Biochemist: Which surface does the binder cover? The target is a glycosyltransferase family 1 protein from Bacteroidota, and the design is a 67-residue minibinder.

Target: MKILMLNYEYPPLGAGAGVISKYITDGLAALGHQMTVLTTWYEGEKETEEQENVKIIRLKCKRKNIFKSNIFEMLSFSKESKLFLTEYCRNNSFDLCFANFSLPGGDIAFFVKKNFNIPYVVISHGHDIPWFFPEQMLPYHLFTYRWIKRICTNAERLFVQSEPMKINADKFMGKYKYKNVVIPNGGDFNVFMPDHEKKSSRFRIIFSGRLVKQKDPFTFLKAIKLLYSVTDDFSVLIIGDGPLKKKMQYYVNRNNLHNKVSFSGWLPKEQLLEEHQTSSLKVAPSLEEGMSISVMESLACGQYVITTPVSENPALIQDQVNGELVEMRDYRSLALKILRFYNEKFVVGYKVPDEIREEKKNKYSWHSIVKRYEEVLLGL

Starting binder: DEDDLSVDEYIKSFLPYLEEFAEKNGMSKKKTAKIFRLYVKAVFEQEKNGLTDEEVFAFMPKFEGEF

A model of the two together, with the target as the first chain:
């Protein structure tokens, strides 16, 4: 198939959704599909790139930061993309648009369908569908509800990554809920691998991701405070950046945790891999996820994970084998689970069995996930 | 469209989240109700005057969020 991939973020620009769309693009290209990516240009990037079966076109739009965006930047991308595609689609045919987010990707794809009769699918990453994470998104969804509904109901399929997301999408789509498809995110099991020689002899706990309310870093910090009241035989690394970083640093200092808790900021892939390989435990107490690639990266590294029962986490976690589930906002239970892991597993040198990693690789490798996307797209 | 929501159906669909949103963002119920009255007004003008989706979105008060 000839596929137009739409994402206002695509590597090196952006974060999780950009990375996901690149894995899907590269995987479909490896299966013989012709992929054209339309995305935002960022300083230092080529406007066009070509590889076998992949063409990347970067449009000059409003964009100030490599890792974050605002609503005006999203709308700028939509406007510039429609202008560009009005001419481009006269001279270049596509079988399908693959749109990331209902807005702006789905808005562009809807425009292309109306003007060129090219069908489209939408992949939601969570926050783009009402009423995902209403604590943060409610005003945005209030003023975009009808717009997003029109986009999604005119798509051939709406992809989501978990059963909780499908439940929300089904309510939103109403009689069109038959268009909703659950396909989990994959993991890069060829890059993220265990390295037992790098494993630290000290008990090291990591937390990684954007430092936002959705990731609930304060439940984590409260658990660490409780843990410190009963043991000092640990260290903590917080990987990432975000609007909560300053408040988190204040909490650490006020609670005398500064000798235990370090903040690295954003890490490049190679350093991130090393931190997963050296660390004893990953903690991800998220309140809401589309599907976290950082949890999958930890599991691919053979790391034990304590996380919440959001997204696909209940399917990824085999209790007491590769991790444990903890209730959202329950920092006391989280502290007890960390302490139990330390006493019962870390001190005896427990390692997650390689068979568990291989099971996850077979089910959740990007090759396996992309094959599931291809099957749906060829059935349209 | 049969699946288009009336103004009342829109209100019903988000009311369960309104109080939680205000509480978790440290907003008064009065300030929150002002935002939602603007939303209701924008939807009603869309139905009455044929506003585009972009024009309805322009009614949104400045509310900064990162994506």
């Amino acid at each position: 198939m000839k596929i137009l991939m739409l994402n206002y973020e695509y590597p090196p620009l952006g974060a999780g959704a950009g990375v996901i769309s690149k894995y899907i693009t590269d995987g479909l290209a490896a299966l013989g599909h012709q992929m054209t990516v339309l995305t935002t240009w960022y300083e230092g990037e080529k406007e066009t790139e070509e590889q076998e079966n992949v063409k990347i076109i970067r449009l000059k739009c409003k964009r100030k930061n490599i890792f974050k965006s605002n609503i005006f930047e999203m709308l700028s991308f939509s406007k510039e993309s429609k202008l560009f595609l009005t001419e481009y689609c006269r001279n270049n045919s596509f079988d399908l648009c693959f749109a990331n987010f209902s807005l702006p990707g789905g808005d562009i794809a809807f425009f292309v369908k109306k003007n060129f009769n090219i069908p489209y699918v939408v992949i939601s990453h969570g926050h783009d569908i009402p009423w995902f994470f209403p604590e943060q998104m409610l005003p945005y969804h209030l003023f975009t509800y009808r717009w997003i509904k029109r986009i999604c109901t005119n798509a051939e399929r709406l992809f989501v990554q978990s059963e909780p997301m499908k439940i929300n999408a089904d309510k939103f789509m109403g009689k069109y809920k038959y268009k909703n498809v659950v396909i989990p995110n994959g993991g890069d099991f060829n890059v993220f691998m265990p390295d037992h020689e790098k494993k630290s002899s000290r008990f090291r706990i990591i937390f990684s991701g954007r430092l936002v309310k959705q990731k609930d870093p304060f439940t984590f910090l409260k658990a660490i405070k409780l843990l410190y009241s009963v043991t000092d035989d640990f260290s903590v690394l917080i990987i990432g950046d975000g609007p909560l970083k300053k408040k988190m640093q204040y909490y650490v200092n006020r609670n005398n945790l500064h000798n235990k808790v370090s903040f690295s900021g954003w890490l490049p892939k190679e350093q991130l891999l090393e931190e997963h390989q050296t660390s004893s435990l990953k903690v991800a107490p998220s309140l809401e996820e589309g599907m976290s690639i950082s949890v999958m990266e930890s599991l691919a590294c053979g790391q034990y994970v304590i996380t919440t029962p959001v997204s696909e986490n209940p399917a990824l976690i085999q209790d007491q084998v590769n991790g444990e589930l903890v209730e959202m906002r329950d920092y006391r239970s989280l502290a007890l689970k960390i302490l139990r892991f330390y006493n019962e597993k870390f001190v005896v040198g427990y390692k997650v069995p390689d068979e568990i990693r291989e099971e996850k690789k077979n089910k959740y490798s990007w090759h396996s996930i992309v094959k599931r996307y291809e099957e749906v797209l060829l059935g349209l | 469209d049969e699946d288009d929501l009336s103004v009342d159906e829109y209100i019903k669909s988000f009311l369960p989240y309104l109080e939680e949103f205000a509480e978790k963002n440290g907003m008064s119920k009065k300030k929150t109700a002002k935002i939602f009255r603007l939303y209701v007004k924008a939807v009603f003008e869309q139905e009455k005057n044929g506003l585009t989706d972009e024009e309805v979105f322009a009614f949104m008060p400045k509310f900064e969020g990162e994506f």

Structural biologist: It covers a mostly helical, hydrophobic patch around the target's W131, L142, F143 and W147, bordered by R146 and R150. All structures and binding effects here are computed, and none is measured.

Biochemist: What does the binder replacement pair D1->N/L5->I do?

Structural biologist: In the binder's opening loop, D1 grazes target Y176 and L5 rests on target Y145. The modelled interaction gets weaker, so the starting design remains the incumbent, our best so far. No reliable pose emerges to explain why.

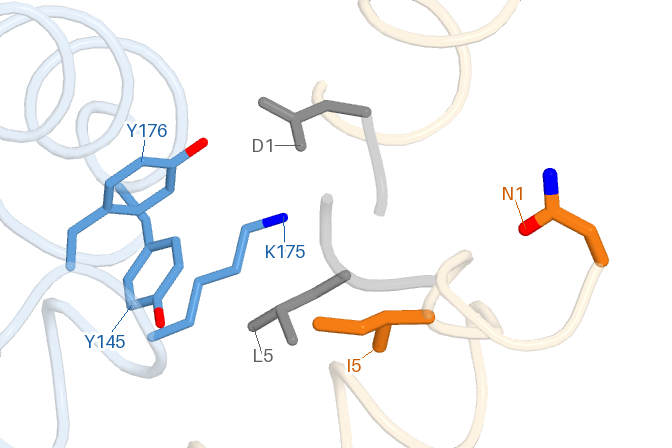
L5->I/D1->N overlaid on the earlier pose near target Y145, K175 and Y176, with old side chains gray, new ones orange and target residues blue. Throughout, dashed lines are the polar contacts of just the one model drawn; the text counts only contacts that most of the models share.

Biochemist: And D1->I/E2->T/F57->E/M60->Q?

Structural biologist: Binder D1 and E2 only brush the target. In helix 3, F57 nestles among target I71, L75, Y140, T144 and W147, while M60 meets target F143. The modelled interaction gets much weaker, with no dependable pose. Putting a charge into that hydrophobic pocket is a plausible cause, though it isn't isolated.

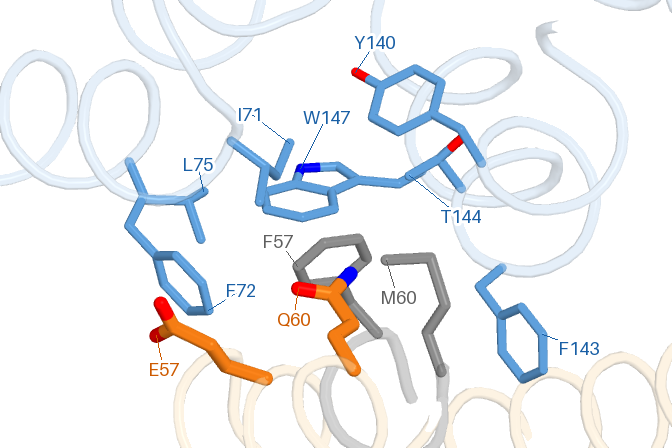
F57->E/M60->Q overlaid on the earlier pose, with target I71, L75, F143 and W147.

Biochemist: How about Y39->M/V56->N?

Structural biologist: Y39 in helix 2 lies against target L142 and F143, and V56 in helix 3 skims F143. This candidate weakens the modelled interaction. Its placement is uncertain, so lost hydrophobic packing is only a guess.

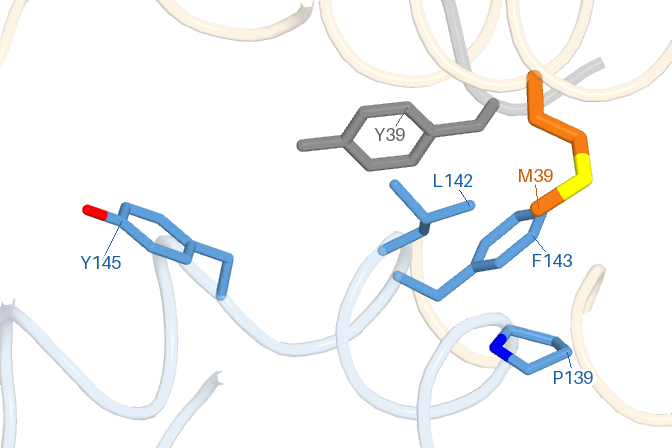
Y39->M beside target L142, F143 and Y145.

Biochemist: What happens with Y17->F/F67->I?

Structural biologist: Y17 in helix 1 touches target W131, P134 and L138. The terminal F67 makes a backbone hydrogen bond with target S69 and contacts N70, I71, M74, M137 and Y140. The modelled interaction becomes far weaker. Without a trustworthy pose, I can't apportion the loss between the missing hydroxyl and the missing ring.

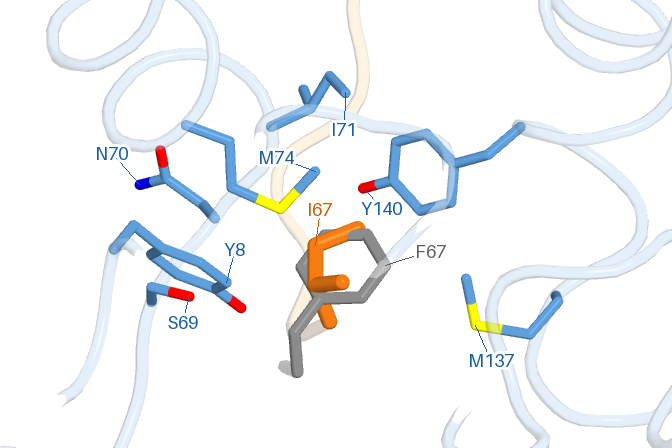
F67->I with target S69, I71, M74 and Y140.

Biochemist: And Y39->F/E47->D?

Structural biologist: Both sit in helix 2, where Y39 covers target L142 and F143, and E47 forms a salt bridge with target R146. The result is a weaker modelled interaction and no clear pose. The shorter aspartate might reach the arginine poorly.

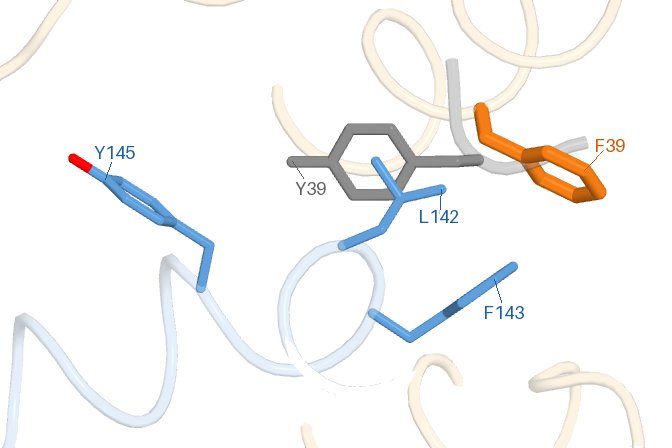
Y39->F near target L142, F143 and Y145.

Biochemist: What about P16->A/F67->I?

Structural biologist: P16 in helix 1 has no steady contact, and F67 holds the patch around target I71. The modelled interaction gets much stronger, making this the incumbent. A16 now meets target W131, and I67 lies on target P139 and L142. The pose shifts: binder L5 leaves Y145 for K149 and Y176, and binder E9 pairs with K175. Removing proline may regularize the helix, but F67->I also appeared in a far weaker candidate, and neither replacement is tested alone.

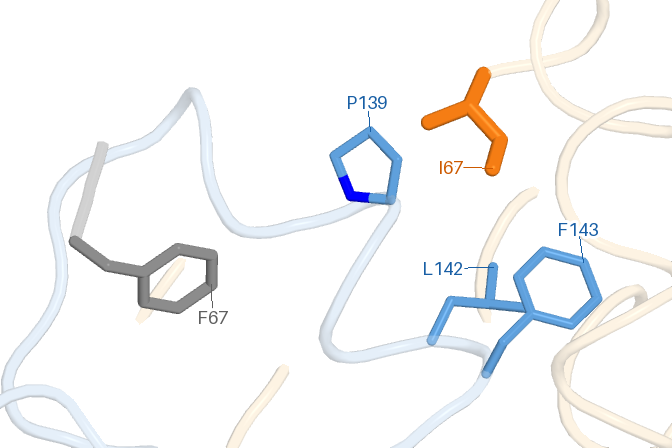
F67->I with the old binder overlaid on the new pose, beside target P139, L142 and F143.

Biochemist: On that background, what does E2->D/D4->L/Y10->I/Y39->F do?

Structural biologist: E2 grazes target K113 and N154, and D4 hydrogen-bonds to target Y176. Y10 rests on target R146 and K149, and Y39 on target Y145. The modelled interaction strengthens, and all four join the incumbent. D2 gains target F110 and a salt bridge to K114, while L4 lies across target T153, N154 and Y176. I10 keeps the same partners, and F39 adds target L142. A better anchored opening loop probably contributes, though the credit belongs to the set.

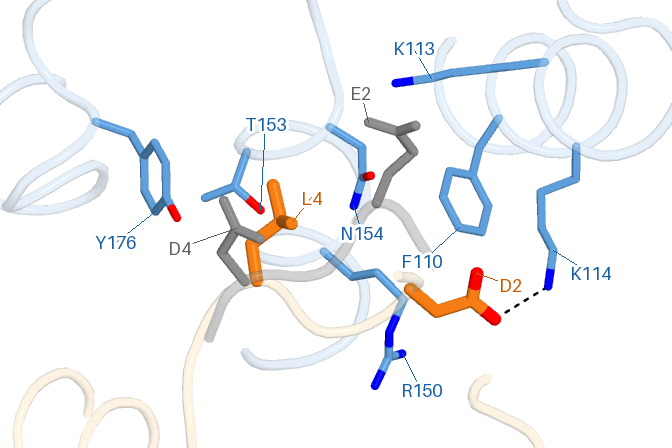
D4->L/E2->D among target F110, K114, T153, N154 and Y176.

Biochemist: How does K24->V/D53->N fare?

Structural biologist: K24 in helix 1 touches target F133. D53 in helix 3 sits against target W147 and pairs with R150. The modelled interaction gets much weaker. The pose shifts, V24 meets target W131, and N53 keeps W147 but loses the salt bridge. That charge may matter, although the opening loop also sheds contacts.

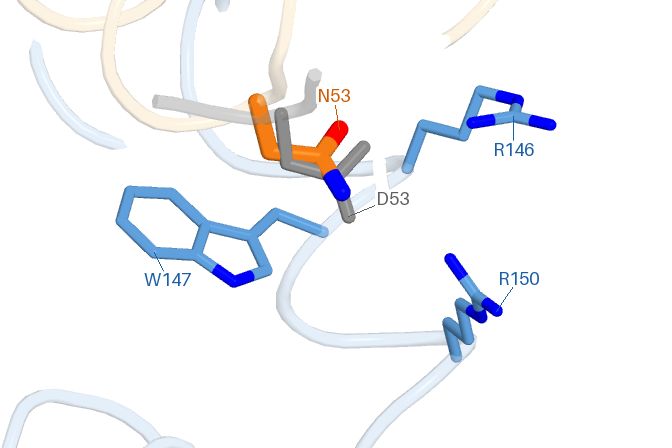
D53->N beside target R146, W147 and R150.

Biochemist: And M27->I/P61->I?

Structural biologist: The loop residue M27 contacts target L138, while P61 in helix 3 has no steady partner. Here the modelled interaction weakens sharply. I61 gains target F143, but I27 loses its contact, and binder I35, L38 and M60 lose L138, L142 and P139 respectively. One new contact apparently cannot offset looser packing across the central patch.

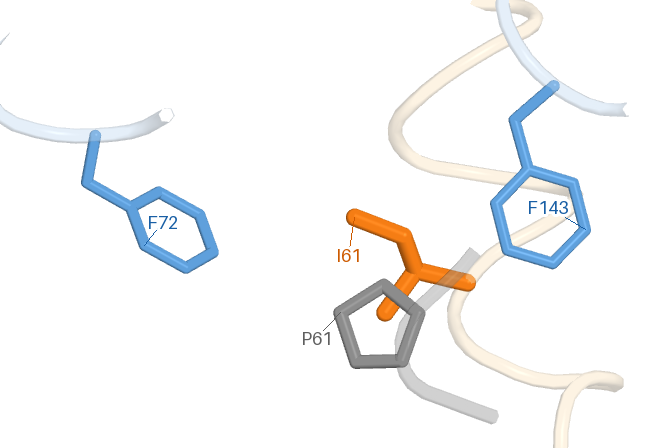
P61->I with target F72 and F143.

Biochemist: What comes of D1->M/D3->I/Y17->E/K24->R?

Structural biologist: D1 brushes target N154, D3 pairs with target R146 and R150, and K24 touches target F133. Y17 lies among target P130, W131, F133 and Y145, hydrogen-bonding to H141. The modelled interaction is about the same, so the incumbent stays. I3 gives up both salt bridges, but E17 gains one with target K149 and hydrogen-bonds to W131 and Y145. R24 bonds to the W131 backbone. Gains and losses may cancel.

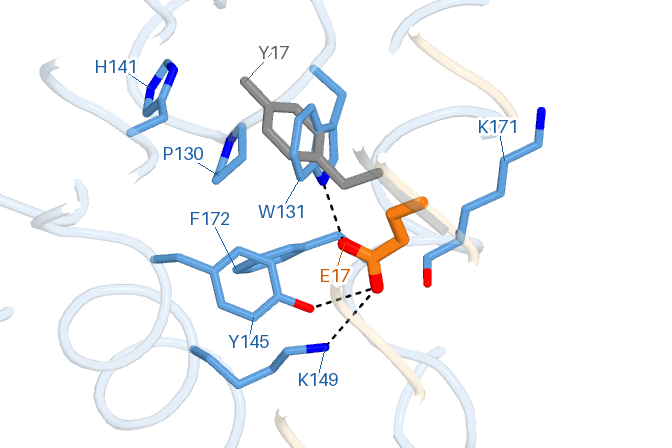
Y17->E among target W131, H141, Y145 and K149.

Biochemist: And L5->F/Y17->M?

Structural biologist: L5 contacts target K149, K175 and Y176, and Y17 occupies that same aromatic site. The modelled interaction holds roughly level, and neither replacement is kept. F5 adds target T153, while M17 retains target W131 and Y145 and reaches K171 and F172. Alternative hydrophobic packing seems to serve about as well.

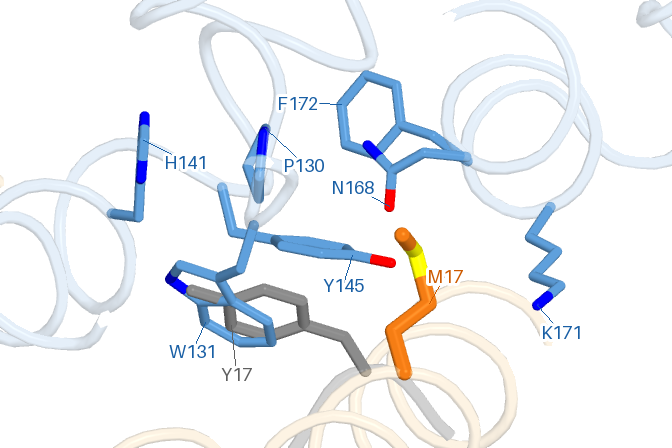
Y17->M with target W131, Y145, K171 and F172.

Biochemist: What about E20->M/D53->V?

Structural biologist: E20 in helix 1 rests on target W131 and F133 and pairs with K171, as D53 does with target R150. A far weaker modelled interaction results. M20 and V53 keep their aromatic neighbours, but both salt bridges vanish. Both candidates lacking D53 fare badly, suggesting its charge matters, though each carries a second replacement.

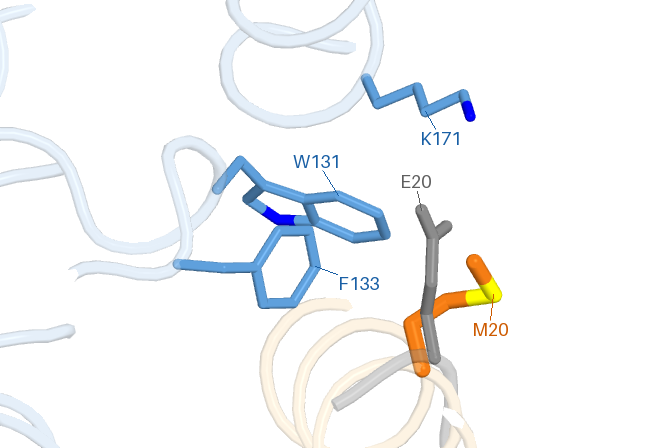
E20->M beside target W131, F133 and K171.

Biochemist: How does F14->N/L18->F/F59->W/P61->T turn out?

Structural biologist: F14 in helix 1 presses against target L142 and Y145. L18 and F59 only skim target L138 and F143 respectively, and P61 has no steady contact. The modelled interaction gets much weaker, leaving no credible pose. A small polar asparagine probably suits that hydrophobic site poorly, though the added bulk elsewhere could also interfere.

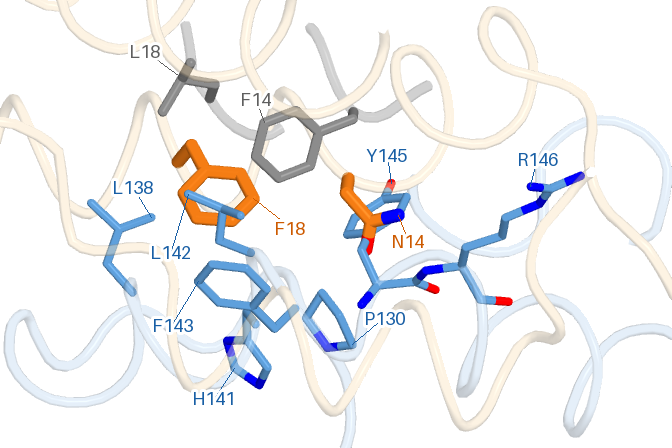
F14->N/L18->F overlaid on the earlier pose, near target L138, L142 and Y145.

Biochemist: And D2->E/F21->Y/F39->Y/V56->Q?

Structural biologist: D2 pairs with target K114, and F21 in helix 1 contacts target F133, E135 and L138. F39 covers target L142 and Y145, while V56 grazes target F143. This greatly weakens the modelled interaction, and the pose is unresolved. Burying extra polar groups may be costly, but no single replacement can be blamed.

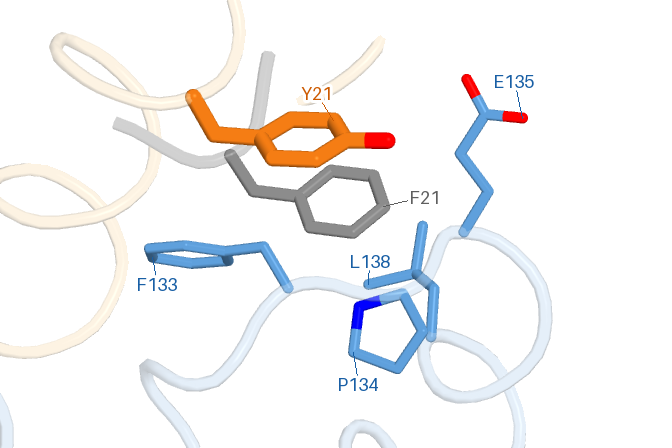
F21->Y overlaid on the earlier pose, with target F133, E135 and L138.

Biochemist: What does D1->S/S13->D/I35->V/E64->M do?

Structural biologist: D1 brushes target N154, and S13 in helix 1 hydrogen-bonds to target Y145 and K149. I35 in helix 2 meets target L138 and L142, and E64 in helix 3 touches target P139. The modelled interaction is essentially unchanged, so the incumbent stands. D13 forms a salt bridge with K149, and V35 and M64 keep the same partners. Packing lost at both ends of the binder may offset the new pairing.

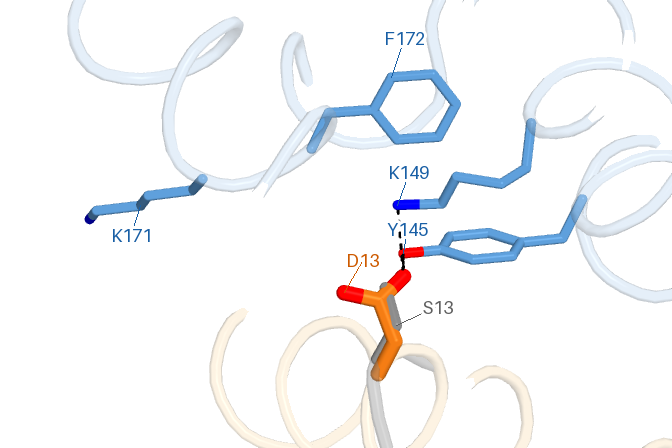
S13->D beside target Y145 and K149.

Biochemist: Which design is best overall?

Structural biologist: The one carrying E2->D/D4->L/Y10->I/P16->A/Y39->F/F67->I, whose modelled interaction is much stronger than the starting design's, with a confidently predicted interface.

Final binder: DDDLLSVDEIIKSFLAYLEEFAEKNGMSKKKTAKIFRLFVKAVFEQEKNGLTDEEVFAFMPKFEGEI

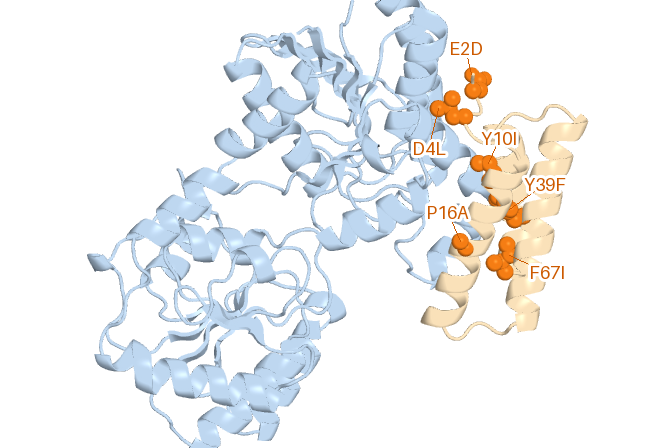
The final complex, with the target pale blue, the binder pale orange and side chains that differ from the start as orange spheres.

Biochemist: So what does this target want from a binder?

Structural biologist: The predictions favor a hydrophobic centre with an acidic rim, although every replacement came in a group, so individual roles are inferred. Binder F14, F21, M27 and F39 cover the target's L138, L142 and Y145, while F57 fills the pocket beside target W147. Around them, binder D2, E9, E20, E47 and D53 pair with target K114, K175, K171, R146 and R150 respectively.

They also favor alanine at binder position 16 together with isoleucine at 67, and leucine at 4 within the revised opening loop. In the final pose, position 17 accepts glutamate or methionine alongside other replacements. The things to avoid appear to be polar side chains at 14 and 57, losing the charge at 53, and gaining one contact at the expense of packing across the central patch.